Target, a Lar family restriction alleviation protein from Bacillota: MDPIYEIELEDCPFCGGPGVMQEENGWCVYVECPDCGAHTAYTAFEGEDGRMQAAKTAAQLWHVGKVIGPGVGD

Starting minibinder, 80 residues: SEILRKYPKEVEYIHRVMKKFVKHRGGKVSLDSPRYQALVGLLVNILFAKKVPSEAERRRIHMVIAEDVYARIMAELAAS

Co-folded model of the target and the binder:
Amino acid sequence: MDPIYEIELEDCPFCGGPGVMQEENGWCVYVECPDCGAHTAYTAFEGEDGRMQAAKTAAQLWHVGKVIGPGVGD
Amino acid sequence: SEILRKYPKEVEYIHRVMKKFVKHRGGKVSLDSPRYQALVGLLVNILFAKKVPSEAERRRIHMVIAEDVYARIMAELAAS
Repeated sequence: MDPIYEIELEDCPFCGGPGVMQEENGWCVYVECPDCGAHTAYTAFEGEDGRMQAAKTAAQLWHVGKVIGPGVGD
Repeated sequence: SEILRKYPKEVEYIHRVMKKFVKHRGGKVSLDSPRYQALVGLLVNILFAKKVPSEAERRRIHMVIAEDVYARIMAELAAS
């Protein structure tokens, strides 16, 4: 299994549901709650070396509650 | 099933996410629930799309994992 999915994620800071690490076409990663839609900003990366670091950054944003949802994030 | 033995890390990841999802809904989630099935499908796509390019085989993986994970979650919730 791809190691970016082995990073443990805290419960969603908005609703308490699960968090899911996601990758957009090799350009960025983010964490999203599939229940309420809260998500971190995209963390861009280049190449495989940057991918794990970007995943750790996205997880940190999630863990400190820096998430965006409908009507939130400004 | 052979899928459950072949992909133990992926099954455990899906189990972990889906257990939180089901618990967040108070355990009131059916196997046939569109939200349950859609989330399993998302996780299967995330973990399998590159290494299992056959859509038919990914659908088979989805069905097997959805049933196994659901049965395990319900048993765990009943035991707690």

Binder helices 2 and 3 cover a site where target Met1, Tyr5, Pro18, Val20 and Pro34 offer nonpolar surface, while Glu6, Asp11 and Asp35 supply negative charge. All structures and outcomes here are computed, and none comes from an experiment. Each candidate mutates the incumbent, the best binder so far, and is compared with it.

## Candidate 1

Problem: Binder Tyr13 and Leu47 rest against target Met1 and Tyr5; Leu42 grazes target Gln22. What do Y13F, L42A and L47K do?

Solution: Predicted affinity falls sharply, and no reliable complex emerges. Charge on a nonpolar patch is a plausible cause, though the mutations cannot be separated.

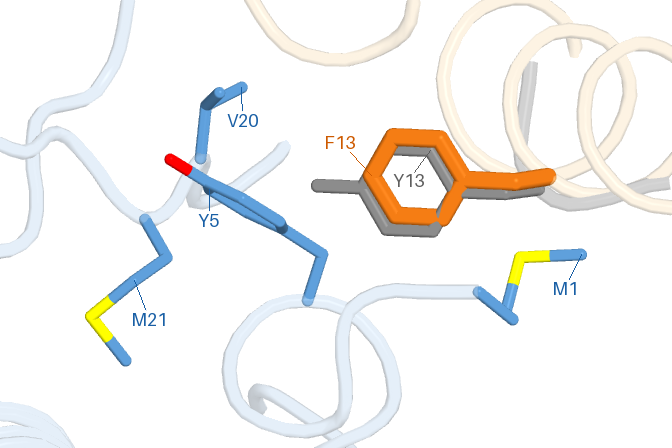
Y13F near target Met1 and Tyr5, with the old side chain gray, the new orange and target residues blue. Throughout, dashed lines are the polar contacts of just the one model drawn; the description keeps to bonds found in a majority of the models.

## Candidate 2

Problem: What if those same leucines undergo L42E and L47M instead?

Solution: The candidate ranks higher and becomes the incumbent. Glu42 hydrogen-bonds to target Gln22, although near the like-charged target Glu32. Met47 keeps leucine's partners, and its flexible, nonpolar chain may fit them better.

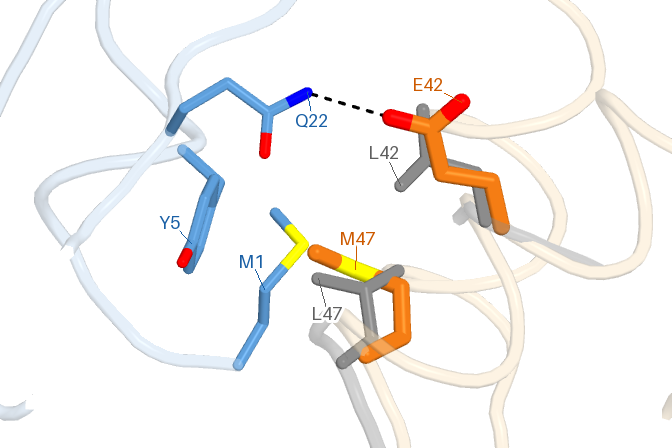
L47M and L42E with target Met1, Tyr5 and Gln22.

## Candidate 3

Problem: Binder Glu10 brushes target Met1, while Lys20 and Arg35 form salt bridges with target Asp11 and Asp35, respectively. How do E10K, K20D and R35V fare?

Solution: They are strongly disfavored by the calculation, leaving the binder's placement uncertain. Neither bridge can survive, and Asp20 probably repels target Asp11.

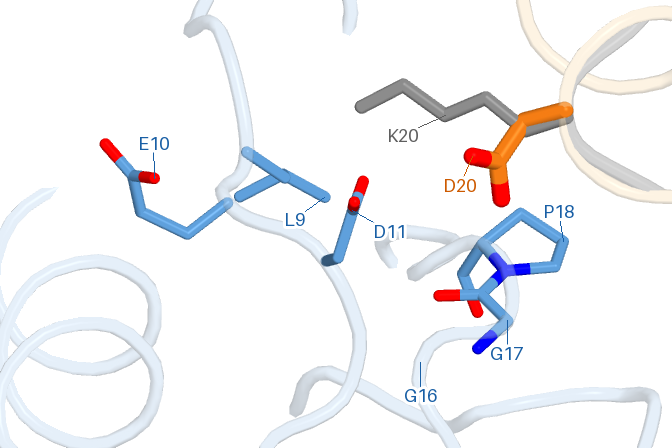
K20D overlaid on the incumbent's pose, beside target Leu9 and Asp11.

## Candidate 4

Problem: Binder Tyr13 covers target Met1 and Tyr5, and Lys20 reaches target Leu9, Asp11 and Pro18. What follows from Y13E and K20A?

Solution: The modelled interaction gets much weaker, with no dependable pose. Losing aromatic packing and a salt bridge together is the likely reason.

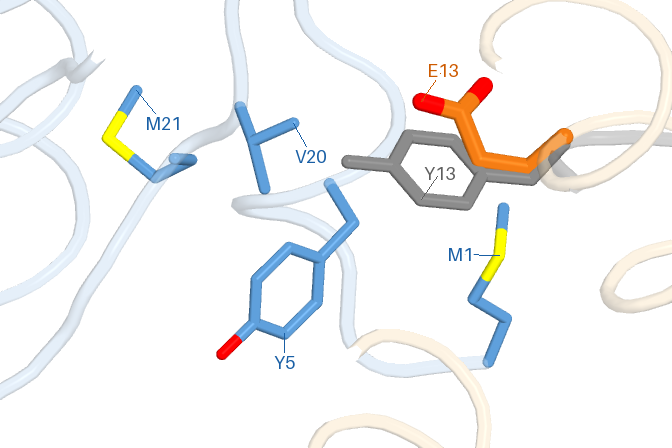
Y13E overlaid on the incumbent's pose, beside target Met1 and Tyr5.

## Candidate 5

Problem: Binder Phe21, His24 and Arg25 surround target Asp35, with His24 also lying along target Cys15 to Gly17. What about F21L, H24K and R25H?

Solution: The set is predicted to be harmless, and the incumbent stays. Leu21 touches target Pro18 and Asp35. Lys24 takes over the salt bridge to that aspartate and His25 hydrogen-bonds to it, suggesting an even trade.

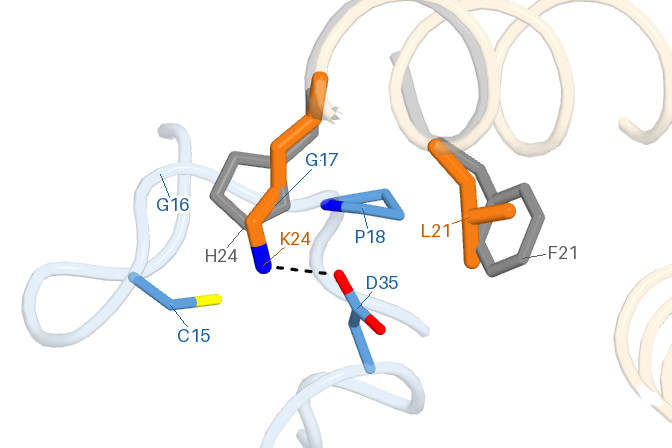
H24K and F21L with target Cys15, Pro18 and Asp35.

## Candidate 6

Problem: Binder Arg16 skims target Tyr5, Phe21 contacts target Asp35, and Glu42 hydrogen-bonds to target Gln22. Where do R16N, F21W and E42F rank?

Solution: They rank lower. Trp21 gains a hydrogen bond to target Asp35 and Phe42 meets target Val20, Gln22 and Pro34, but Lys20 loses target Asp11 and Pro18. The bulky rings may shift the binder.

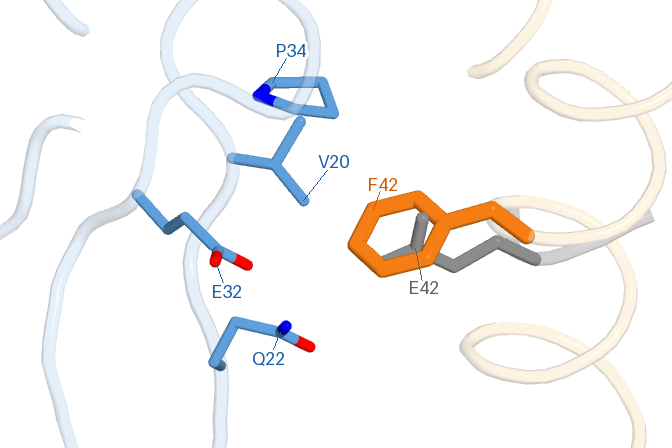
E42F among target Val20, Gln22, Glu32 and Pro34.

## Candidate 7

Problem: Binder Arg25 and Arg35 both pair with target Asp35, and Glu42 lies near target Gln22 and Glu32. What do R25H, R35K and E42L bring?

Solution: Predicted affinity rises, and all three carry forward. His25 hydrogen-bonds to and presses against target Asp35, while Lys35 and Leu42 make only glancing contacts. Relief of repulsion from target Glu32 may contribute, but several polar contacts disappear, so the gain is not fully explained.

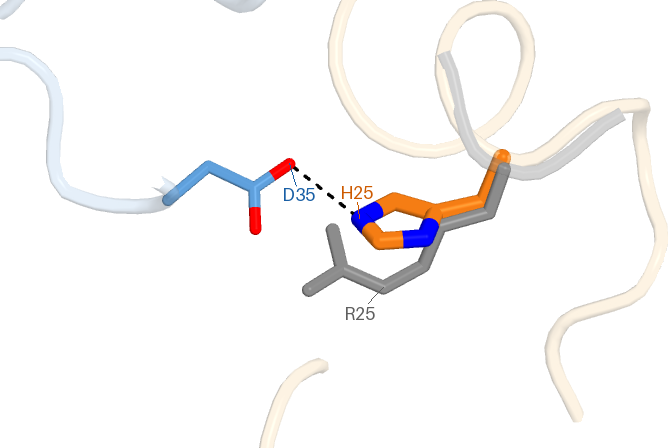
R25H beside target Asp35.

## Candidate 8

Problem: Binder Leu39 sits against target Pro34, which Leu42 just reaches. What is the effect of L39S and L42I?

Solution: The pair is predicted to be very harmful. Ile42 now leans on that proline, but Ser39 scarcely meets it. Small, polar serine probably cannot replace leucine's nonpolar cover.

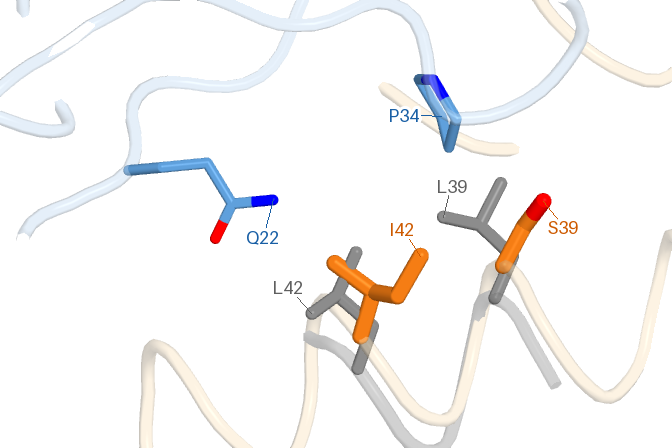
L42I and L39S with target Gln22 and Pro34.

## Candidate 9

Problem: Binder His24, Leu39 and Ile46 contact the target's Cys15 loop, Pro34 and Tyr5, respectively. How do H24Q, L39M and I46W compare?

Solution: The candidate ranks far lower and lacks a trustworthy pose. Tryptophan may be too large for isoleucine's space, though either other mutation could contribute.

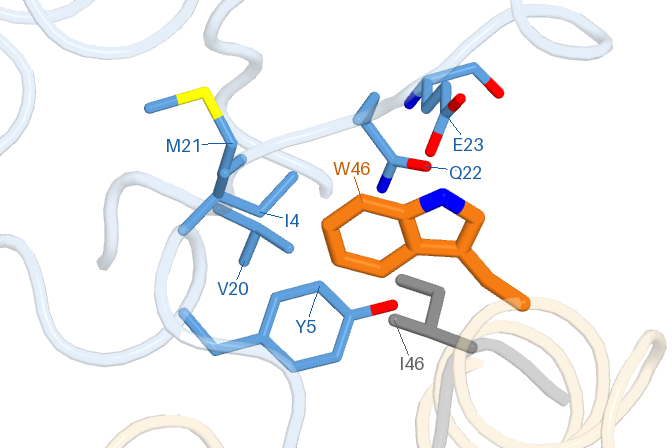
I46W near target Tyr5, Val20 and Gln22.

## Candidate 10

Problem: Binder Leu42 grazes target Gln22 and Pro34, and Leu43 covers target Val20. What happens with L42I and L43I?

Solution: Predicted affinity falls steeply. Neither isoleucine keeps a steady target contact. Isoleucine matches leucine in size but branches nearer the backbone, so shape appears to matter here.

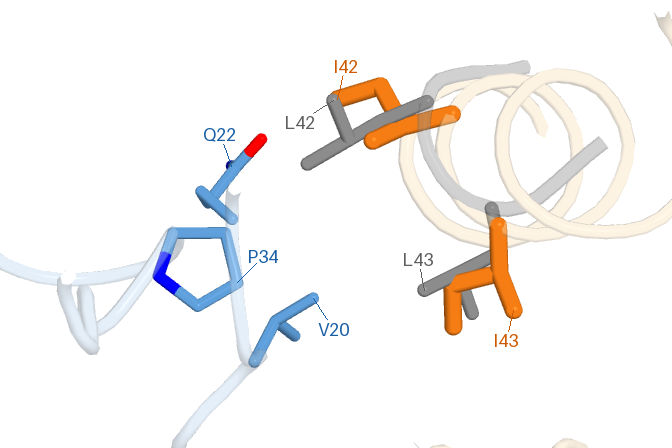
L42I and L43I with target Val20, Gln22 and Pro34.

## Candidate 11

Problem: Binder Lys20 holds target Asp11 and the Leu9 backbone, Lys35 brushes target Asp35, and Leu39 meets target Pro34. What comes of K20H, K35N and L39F?

Solution: The modelled interaction gets far weaker. His20 makes new hydrogen bonds and Phe39 spreads across target Pro18, Val20 and Pro34, while Asn35 loses touch. Added contacts apparently cannot offset removing two positive charges beside an acidic surface.

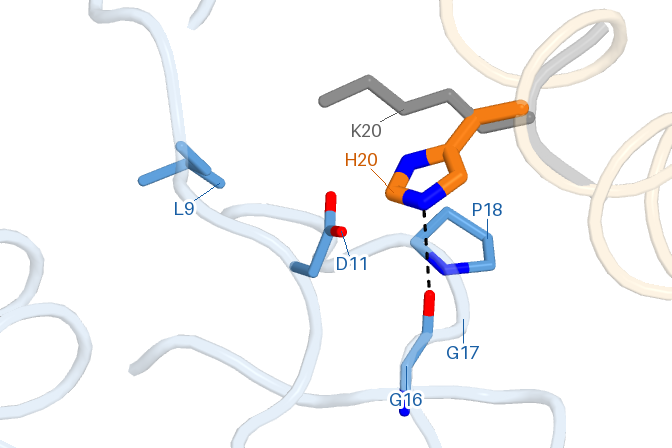
K20H with target Asp11, Gly16 and Pro18.

## Candidate 12

Problem: Binder Val17 touches target Pro18, His25 engages target Asp35, and Met47 covers target Met1 and Tyr5. How do V17F, H25K and M47Y perform?

Solution: They rank much lower, with no convincing bound arrangement. Two new aromatic rings may overcrowd places that accommodate slimmer side chains.

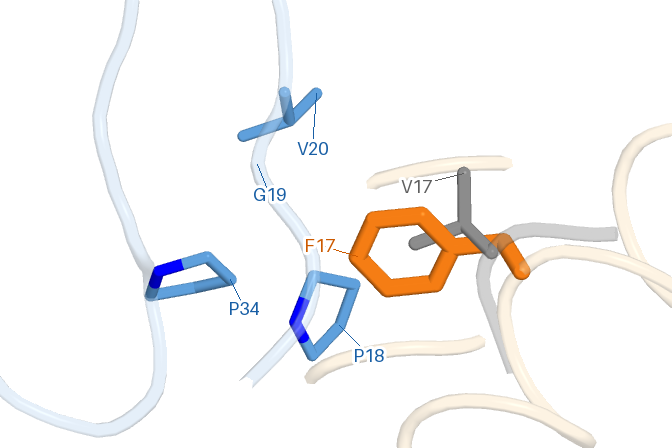
V17F near target Pro18, Val20 and Pro34.

## Candidate 13

Problem: Binder Val17 and His25 have those same partners, and Leu42 skims target Gln22 and Pro34. What about V17I, H25R and L42F?

Solution: The calculation strongly disfavors them. Ile17 retains target Pro18, Arg25 pairs with target Asp35, and Phe42 meets target Val20 and Gln22. These contacts do not explain the loss, although Phe42 also appears in candidate 6.

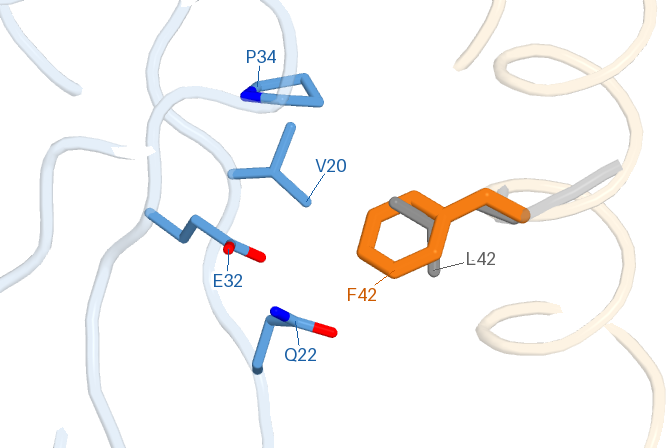
L42F among target Val20, Gln22 and Pro34.

## Candidate 14

Problem: Binder His24 lines target Cys15 to Gly17, hydrogen-bonding to the backbone; binder Met18 and Val69 have no steady target partners. What do M18L, H24K and V69T do?

Solution: The modelled interaction gets stronger, making this the incumbent. Lys24 still lines the loop, trading the hydrogen bond for a salt bridge with target Asp35, and Lys20 regains target Pro18. The added charge plausibly helps, but candidate 5 includes H24K without a gain, and the other mutations may act indirectly.

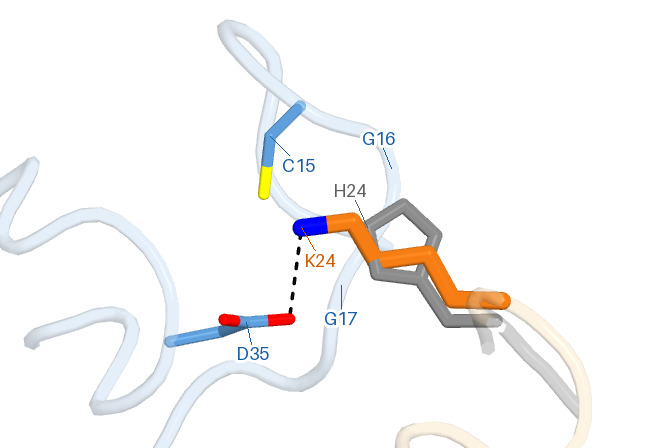
H24K with target Cys15, Gly16, Gly17 and Asp35.

## Candidate 15

Problem: Binder Val17 and Lys20 flank target Pro18, Lys20 pairs with target Asp11, and Met47 meets target Met1 and Tyr5. What follows from V17R, K20Y and M47Q?

Solution: Predicted affinity falls a long way, and the docking is unresolved. Likely causes are the lost salt bridge and polar groups on nonpolar patches.

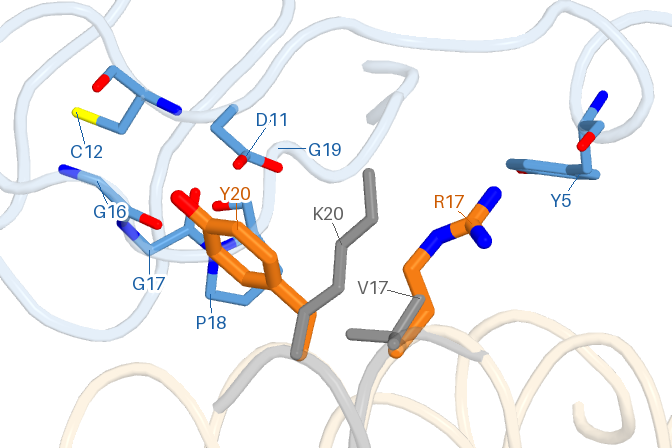
V17R and K20Y overlaid on the incumbent's pose, near target Asp11 and Pro18.

## Candidate 16

Problem: Binder Glu10 contacts target Met1, Phe21 covers target Pro18 and Asp35, and Lys24 pairs with that aspartate. How do E10L, F21T and K24L fare?

Solution: They are predicted to be highly harmful, and no credible complex forms. Removing both the ring and the charge probably undermines the grip around target Asp35.

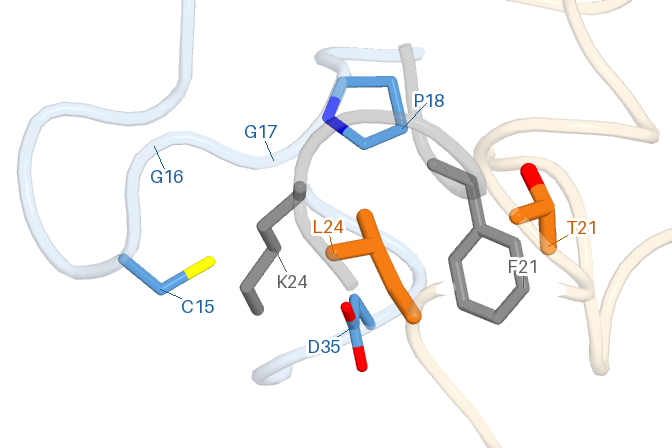
K24L and F21T overlaid on the incumbent's pose, near target Cys15, Pro18 and Asp35.

## What this target wants

Candidate 14 is the best overall and ranks far higher than the start, carrying M18L, H24K, R25H, R35K, L47M and V69T.

Final sequence: SEILRKYPKEVEYIHRVLKKFVKKHGGKVSLDSPKYQALVGLLVNIMFAKKVPSEAERRRIHMVIAEDTYARIMAELAAS

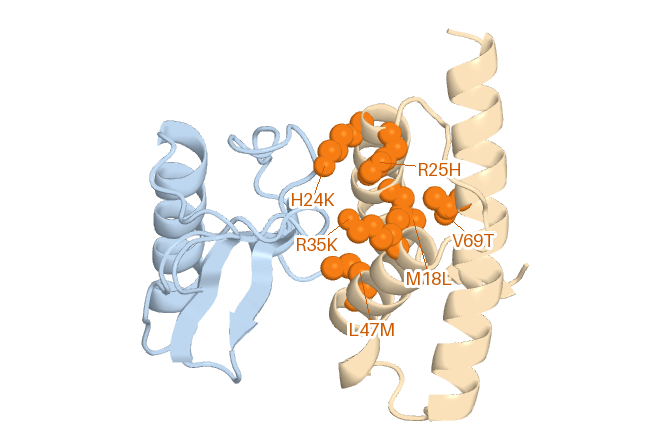
The final complex, with the target pale blue, the binder pale orange and side chains that differ from the start as orange spheres.

The predictions favor a closely fitted, largely nonpolar core: binder Tyr13 and Met47 on target Met1 and Tyr5, Ile46 on target Tyr5, Val17 and Phe21 on target Pro18, Leu39 on target Pro34, and Leu43 on target Val20. Around it, they favor positive charges and hydrogen-bond donors. Binder Lys20 pairs with target Asp11, while Lys24 and Lys35 form salt bridges with target Asp35 and His25 adds a hydrogen bond.

The calculation disfavors candidates that replace binder Lys20, put polar or charged groups in the core, add rings at binder positions 17, 42, 46 or 47, or swap both Leu42 and Leu43 for isoleucine. Because every candidate combines mutations, these preferences for individual positions remain inferences.